The binder covered a surface of a PemK/MazF family type II toxin-antitoxin toxin from Chloroflexota that comprised an exposed strand, the glycine-rich loop after it, neighbouring strands and loops, and one side of a helix.

Target sequence: MVTRNPRLTRGDVWWAELDPPVGRRPVILVSRQSGYRQRDLMLVVPTTRTFRRGAGQIVLGAEEGLRETCFANSETIATLAQSRLLNRAGALSAEKIAALDEALRYALDLD

Starting 84-residue minibinder: SKLADHFQAIETVIFKGIKEGEAKEIEKAVRKLLKGSDKKDVDAVIKAAIKILKLVDKKDGEVKASELKDLIKELKKAIRKALQ

The predicted pose of the binder on its target:
Amino acid sequence: MVTRNPRLTRGDVWWAELDPPVGRRPVILVSRQSGYRQRDLMLVVPTTRTFRRGAGQIVLGAEEGLRETCFANSETIATLAQSRLLNRAGALSAEKIAALDEALRYALDLD
Amino acid sequence: SKLADHFQAIETVIFKGIKEGEAKEIEKAVRKLLKGSDKKDVDAVIKAAIKILKLVDKKDGEVKASELKDLIKELKKAIRKALQ
Repeated sequence: MVTRNPRLTRGDVWWAELDPPVGRRPVILVSRQSGYRQRDLMLVVPTTRTFRRGAGQIVLGAEEGLRETCFANSETIATLAQSRLLNRAGALSAEKIAALDEALRYALDLD
Repeated sequence: SKLADHFQAIETVIFKGIKEGEAKEIEKAVRKLLKGSDKKDVDAVIKAAIKILKLVDKKDGEVKASELKDLIKELKKAIRKALQ
């Protein structure tokens, strides 16, 4: 049974249970907004505790509801079932969403 | 809020510059976004950002968040002060 949550908003930051070896990580919701009510499988950008030079590195921290600093890399976009979401930490600002969108567009070779 | 948006715009441009290894671009962008702020406060933001850039350079572009923790805290404090 797929889980749908009408309170899921693109740009939100959620704790999620990703497959081993990754485990529990904050993820950024990046699917088109209409998809959350229509499909269980969503697109996310997982975070990491390692800063790496490269496209799309977005810093997350207290402003996103996180106790520890972490980084999102647009090139690590993944799919995730909604049932894997644990709890909402917060949301990206409009500025960080725009930066992430630019980085995703570049990573996927879109204009 | 507009202050929170401004804070995050500054943070975003700084980390873009750190990602690209561009110290002069960080300085230019910070001075542009903090026009009207006290010069000493703007300089402190730039100095804190360059410390992070130098650590990232020293570590060949890959650094754990635990190693950046105090420097990121210093940077955020400097940005908040510049926006007062």

At the outset, the binder's short strand and its flanking residues formed backbone hydrogen bonds with target R49, F51 and R53. Its first helix ran from target S93 past V59 to F51, while its third and fourth helices added packing and salt bridges. All structures and changes in binding described here were computed, not measured. Each variant was made from, and compared with, the best design so far, called the baseline.

## Variant 1: F7I+G61L

F7I+G61L was a far poorer predicted binder and was discarded. In the baseline, binder F7 rested against target E63, and binder G61 shared a backbone hydrogen bond with target R53. The variant could not be placed reliably on the target, so its contacts were unknown, and neither substitution could be singled out.

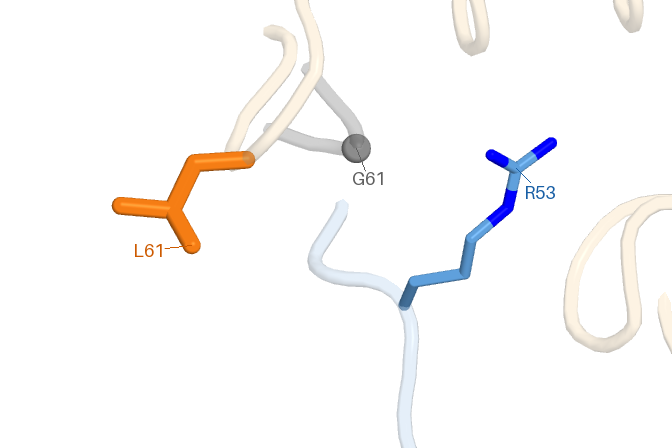
G61L near target R53, with the variant laid onto the earlier design's pose; close-ups show old side chains in gray, new ones in orange and target residues in blue. The close-ups each come from a single predicted structure, whose polar contacts are dashed; the discussion ignores those that don't recur across predictions.

## Variant 2: K19Q

K19Q was predicted to boost binding and entered the baseline. The lysine, in the binder's first helix, had only grazed the target's glycine-rich loop. Glutamine settled against target F51, R53, A55 and Q57 and hydrogen-bonded to the backbone of R52 and A55, although binder Q8 lost its hydrogen bond to target S93. A neutral amide can both donate and accept hydrogen bonds, which probably suited this exposed backbone better than lysine's charged tip.

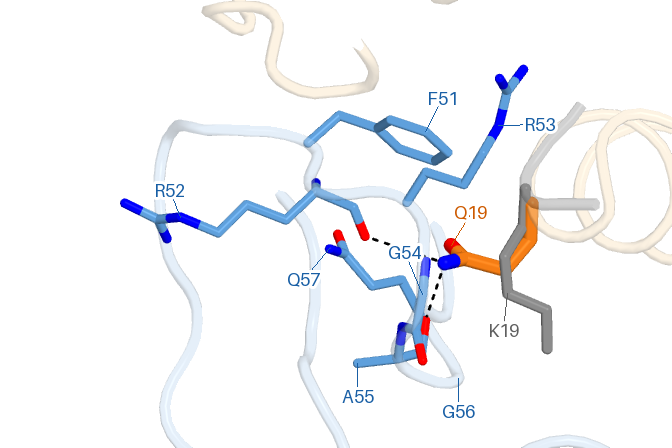
K19Q beside the target stretch from F51 to Q57.

## Variant 3: A9L+E62Q

With A9L+E62Q, predicted binding was essentially unchanged, and the baseline stayed. Binder L9 packed against target E95, which alanine had hardly reached. Binder Q62 kept glutamate's packing with target T50 and R52, but a hydrogen bond replaced the salt bridge to R52. Elsewhere, binder R80 gained a salt bridge to target E63. These changes may have been minor, or may have cancelled out.

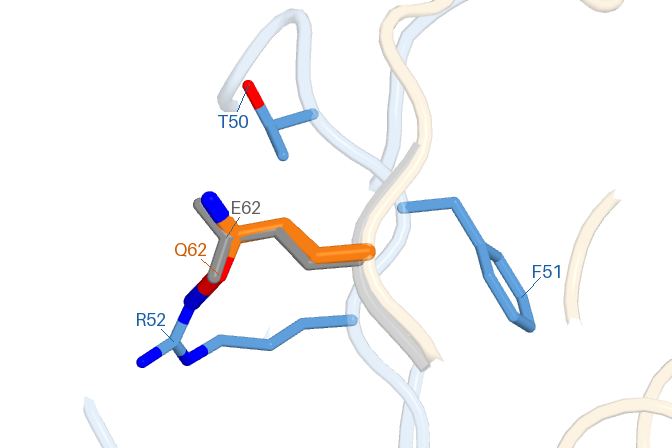
E62Q with target T50, F51 and R52.

## Variant 4: E11D+A65Q

E11D+A65Q was predicted to be harmless but no real help, and was not kept. The shorter binder D11 retained the salt bridge to target K96, giving up both packing with target V59 and proximity to the like-charged E63. Binder Q65 preserved the backbone bond to target R49, added another hydrogen bond to it, and reached T69 and F71. Binder R80 again paired with target E63. New contacts evidently did not guarantee a better prediction.

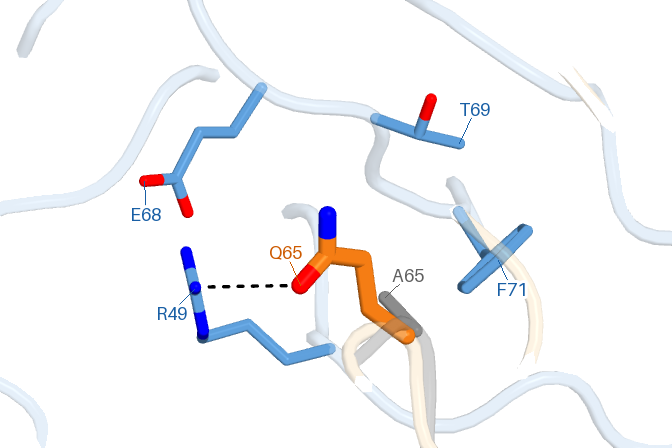
A65Q among target R49, E68, T69 and F71.

## Variant 5: Q8N+I18A

Predicted binding was stronger with Q8N+I18A, and both substitutions were carried forward. Binder N8 still touched target S93 but lost glutamine's packing with E63 and hydrogen bond to K96. Binder A18, like isoleucine, contacted target F51 and bonded through its backbone to R53. The gains appeared next door, where binder Q19 added hydrogen bonds to target G54, G56 and Q57. Smaller side chains may have let the helix sit better against the loop, though neither substitution was tested alone.

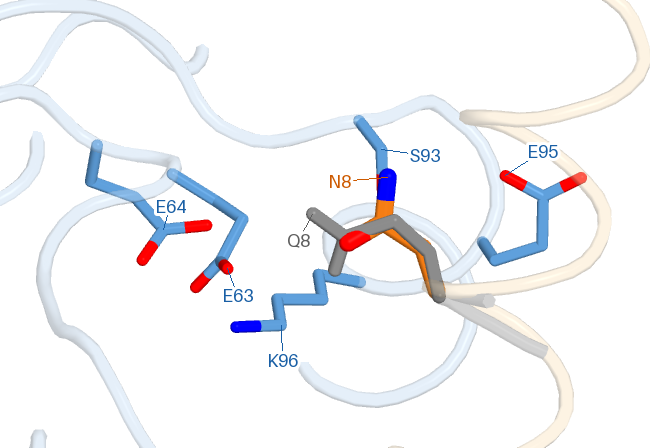
Q8N with target E63, E64, S93, E95 and K96.

## Variant 6: K64S+S66Y

K64S+S66Y was predicted to diminish binding and was dropped. Before and after, both binder positions only brushed the target around R49. Farther away, binder N8 gained contact with target K96, while binder Q19 lost hydrogen bonds to the backbone of target R52, G54 and G56. The cost may therefore have been indirect, through a poorer fit at the loop.

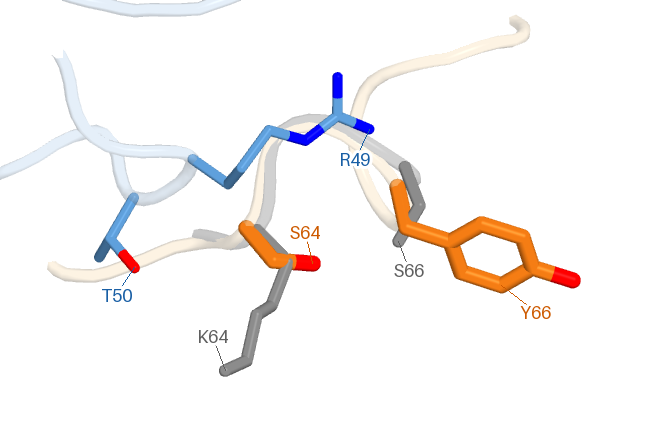
K64S+S66Y near target R49 and T50.

## Variant 7: E11Y+A18V

E11Y+A18V gave a poorer predicted binder, so the baseline stood. Binder Y11 still lay against target V59 but had no charge for the salt bridge to K96. Binder V18 kept alanine's contacts, yet its neighbour Q19 lost packing with target F51 and bonds to the backbone of R52 and G56. Either loss could have outweighed a new contact between binder A65 and target F71.

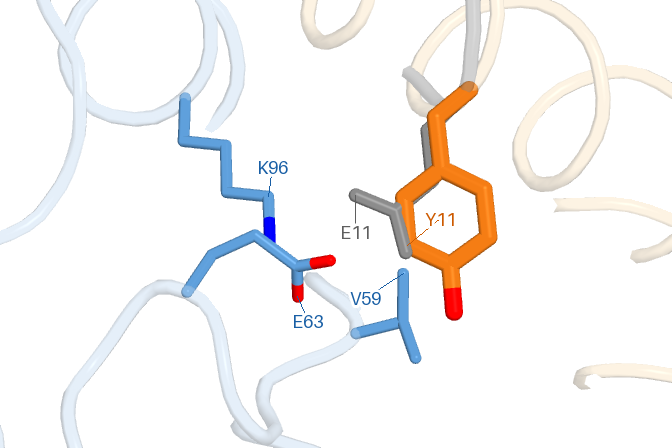
E11Y with target V59, E63 and K96.

## Variant 8: V56I+D57E

Predicted binding was greatly reduced by V56I+D57E, which was rejected. In the binder's third helix, I56 kept valine's contact with target F51 but not with R53, and E57 lost aspartate's salt bridge to R53. Binder Q19 also shed some hydrogen bonds. Each substitution added just one carbon, suggesting that this region depended on exact geometry as well as chemical type.

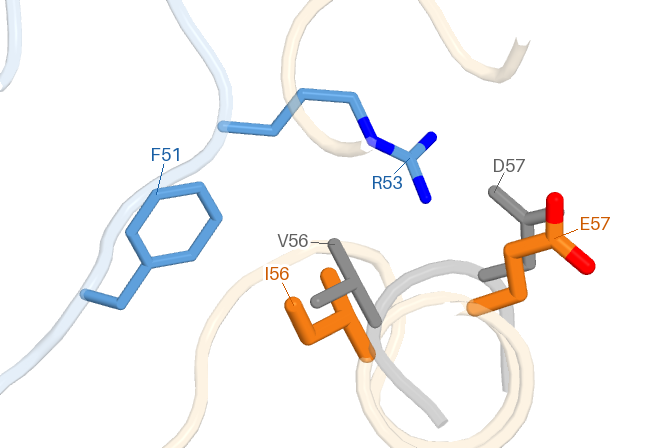
V56I+D57E beside target F51 and R53.

## Variant 9: F7Y+A65I

F7Y+A65I was predicted to be very harmful and was set aside. Binder Y7 made no lasting target contact, whereas phenylalanine had leaned on target E63. Binder I65 kept alanine's contacts and added target F71. Along the first helix, binder N8 traded target S93 for E63, and binder E11 left target V59 and bonded to T69. That pattern suggested a less favourable seating of the helix, which either substitution might have caused.

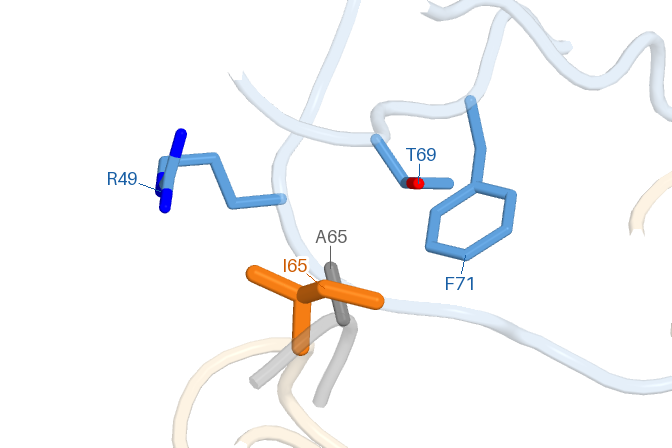
A65I with target R49, T69 and F71.

## Variant 10: F7L+Q19K

With F7L+Q19K, predicted binding was much weaker, and neither substitution was retained. Binder L7 scarcely reached target E63, phenylalanine's partner. Binder K19 lay against target R53 but made none of glutamine's hydrogen bonds to the loop. Given the earlier benefit of K19Q, losing this network probably contributed, although leucine's share was unresolved.

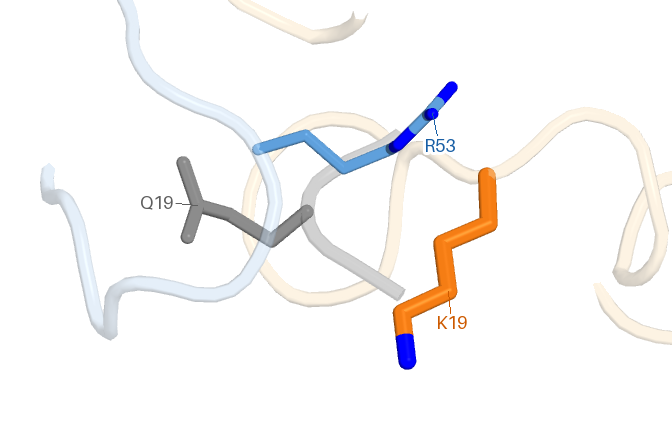
Q19K near target R53, with the old binder laid onto the new pose.

## Variant 11: E20D

E20D left predicted binding about the same and was not adopted. Neither acid at this first-helix position made a persistent contact with the target. A salt bridge between binder K16 and target E102 disappeared, which suggested that this pairing contributed little.

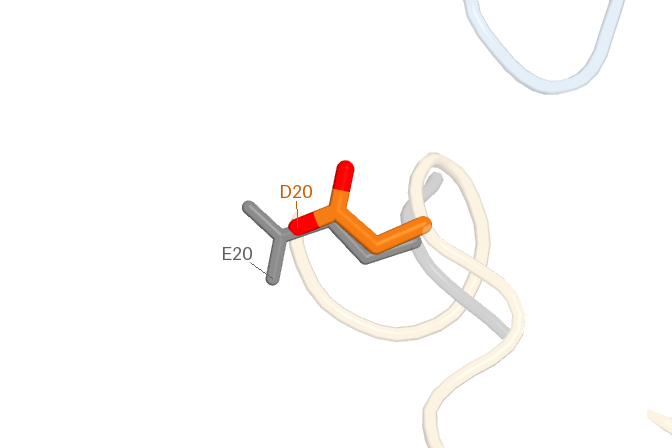
E20D, with no target residue close enough to be drawn.

## Variant 12: E11R+Q19F

E11R+Q19F was predicted to diminish binding sharply and was discarded. Binder R11 stayed against target V59, but reversing the charge removed the salt bridge to K96. Binder F19, whose ring cannot replace an amide's hydrogen bonds, only skimmed target R53 and G54. The whole binder shifted, and its F7, N8 and K16 lost contacts too. Both substitutions removed polar interactions, so both plausibly contributed.

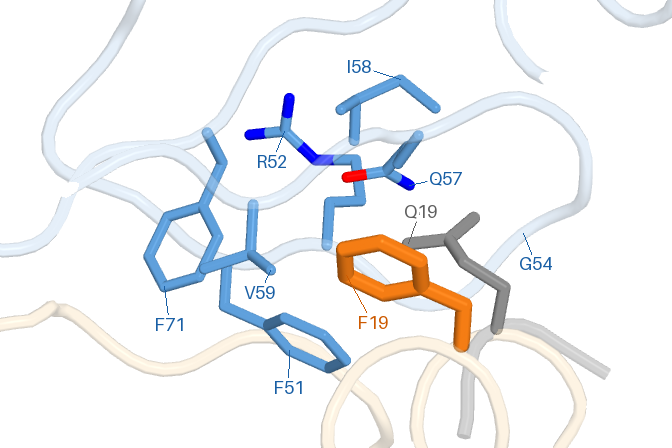
Q19F with target F51, R52, G54, Q57, I58, V59 and F71.

## Variant 13: D5R+N8K

D5R+N8K was a much poorer predicted binder and went no further. Binder R5 turned a like-charge pairing with target E95 into a salt bridge, and binder K8 added target E63 to the existing S93 contact. These apparently favourable local changes did not explain the result. A possible cost lay farther along the helix, where binder Q19 lost hydrogen bonds to target Q57 and the R52 backbone.

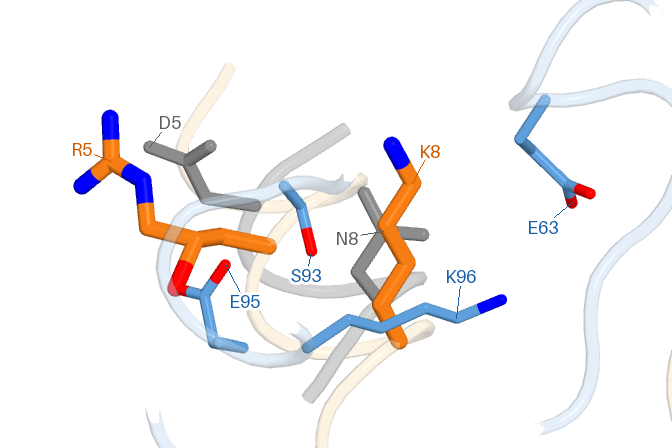
D5R+N8K with target E63, S93, E95 and K96.

## Variant 14: D38N

Predicted binding was weaker with D38N, so aspartate stayed. This binder loop position had no consistent contact with the target in either form, and the only contact change was binder A65 reaching target F71. The contacts offered no explanation.

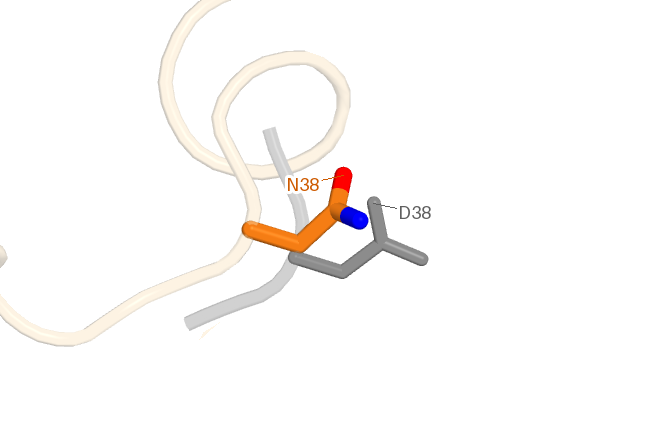
D38N, with no target residue within drawing range.

## Variant 15: T12V+E22K

T12V+E22K improved predicted binding and became the baseline. Binder T12 had only lightly touched target K96 and A99, whereas V12 packed against E95 and K96. Valine replaces threonine's hydroxyl with a methyl group, which may have suited the hydrocarbon stems of these charged side chains. Binder position 22 formed no stable target contact before or after. Valine thus offered the more visible explanation, but a longer-range effect of the charge reversal could not be excluded.

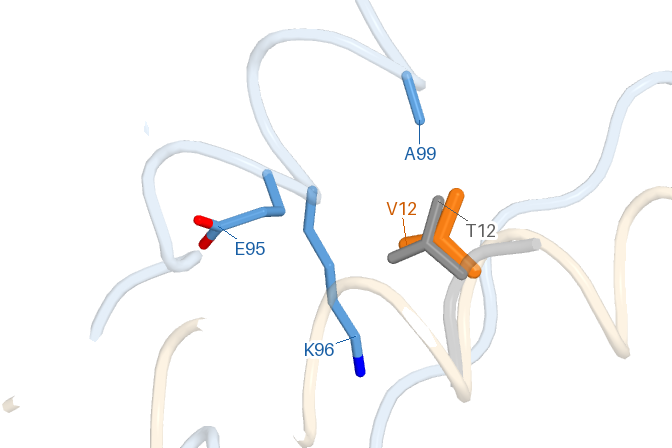
T12V beside target E95, K96 and A99.

## Variant 16: G61A

G61A was predicted to be highly harmful, and glycine was retained. Alanine lost the binder loop's backbone hydrogen bond to target R53 and made only glancing contact there. Binder A18 also lost its bond to R53, and binder Q19 lost bonds to the backbone of target R52 and G54, despite added packing. Glycine allows backbone angles and close approaches that other residues resist. A need for either would also fit the earlier result with F7I+G61L.

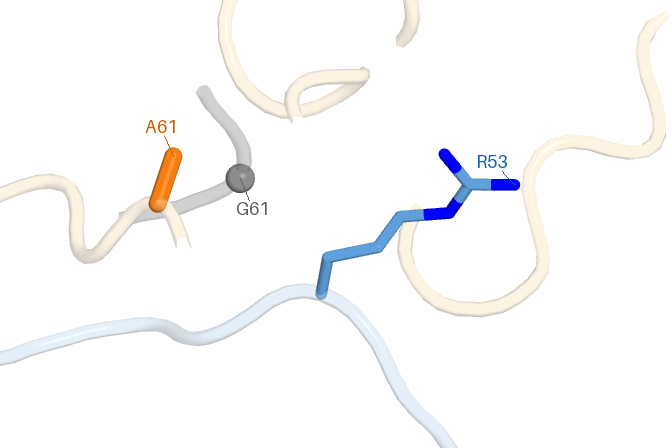
G61A next to target R53.

## Variant 17: E62Y+V63Q

Predicted binding was far weaker for E62Y+V63Q, which was rejected. In the baseline strand, binder E62 lay across target T50 and R52, while binder V63 both packed and formed a backbone hydrogen bond with target F51. No trustworthy bound arrangement emerged for the variant. Replacing a hydrophobic, strand-favouring valine may have undermined the pairing, but tyrosine could also have been responsible.

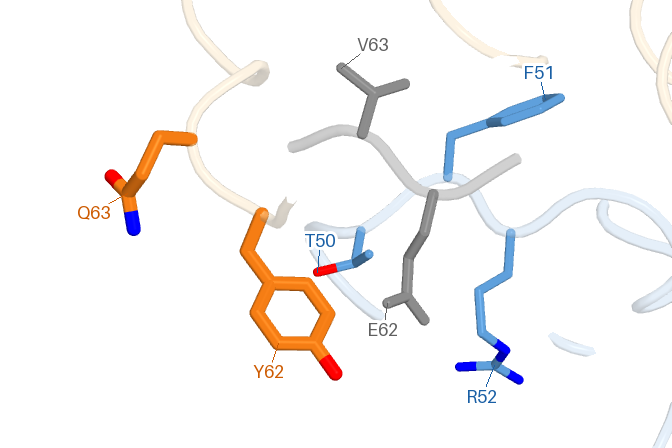
E62Y+V63Q near target T50, F51 and R52, with the variant laid onto the earlier design's pose.

## Variant 18: Q19K

Q19K alone greatly reduced predicted binding and was not kept. Glutamine's hydrogen bonds to target R52 and G54 through Q57 vanished, leaving lysine in faint contact with R53. Binder L68 also moved from target F51 to F71, and new contacts by binder N8 apparently did not compensate. With no accompanying substitution, this variant tied the loss directly to binder position 19.

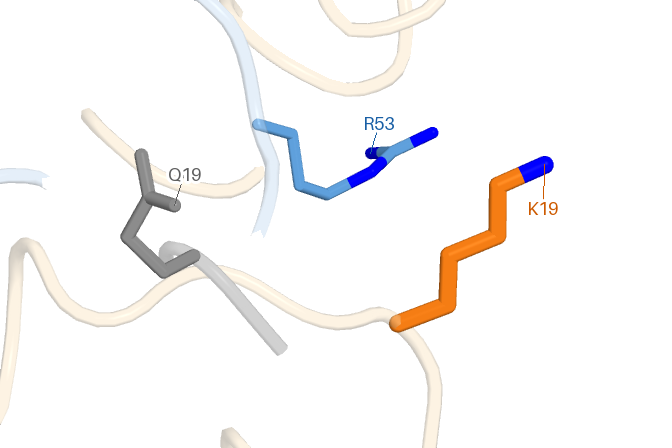
Q19K and target R53, with the old binder laid onto the new pose.

## Variant 19: L55E

L55E was predicted to be roughly neutral, and the baseline remained. Neither leucine nor glutamate at this third-helix position engaged the target steadily, which probably explained why so large a chemical change was tolerated.

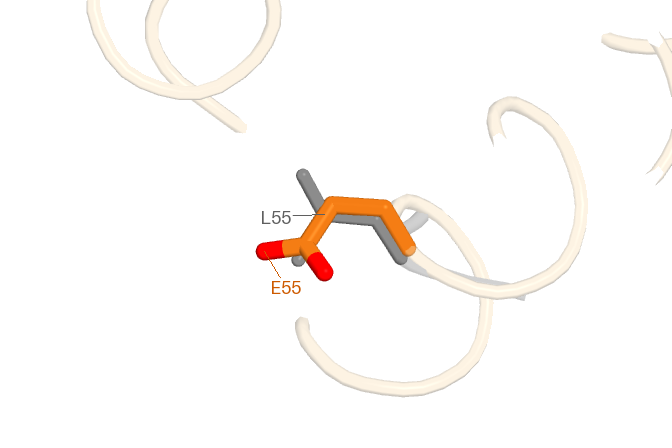
L55E, with no target residue near enough to be shown.

## The best design and its lessons

The best design carried Q8N+T12V+I18A+K19Q+E22K and was a far better predicted binder than the start, with a confidently modelled interface.

Final sequence: SKLADHFNAIEVVIFKGAQEGKAKEIEKAVRKLLKGSDKKDVDAVIKAAIKILKLVDKKDGEVKASELKDLIKELKKAIRKALQ

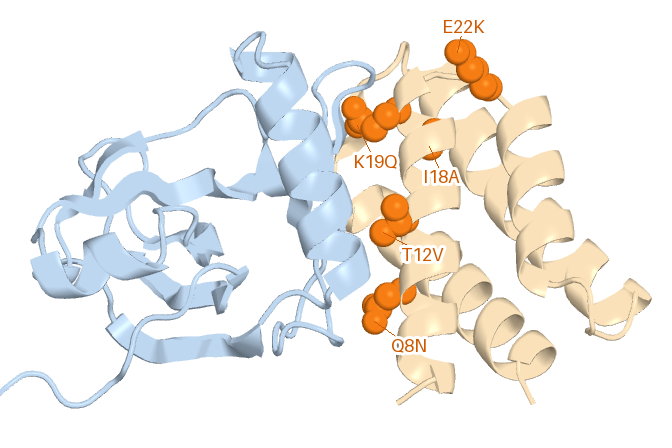
The whole final complex, with the target in pale blue, the binder in pale orange and side chains that differ from the start as orange spheres.

The predictions most clearly favored glutamine at binder position 19, hydrogen-bonding to the backbone of the target's glycine-rich loop, and glycine at binder position 61, beside target R53. Single substitutions supported both. The modelled interface also relied on binder V63 and A65 pairing with the target backbone, binder D57 bridging to target R53, and the nonpolar binder residues F15, A18, V56, V63 and L68 surrounding target F51.

Along the binder's first helix, the predictions favored phenylalanine at 7, a compact asparagine at 8, an acid at 11 facing target K96, valine at 12 and alanine at 18, although these preferences came from paired substitutions. Binder positions 20 and 55 tolerated the changes tried.

The predictions argued against lysine or an aromatic ring at binder position 19 and against even a methyl group at 61. With less certainty about the individual culprit, they disfavored enlarging 56 and 57, placing positive charges at 5 and 8, and combining a bulky 62 with a polar 63. Overall, they favored a binder that preserved the strand pairing and kept its Q19 seated against the target loop over one that added contacts at their expense.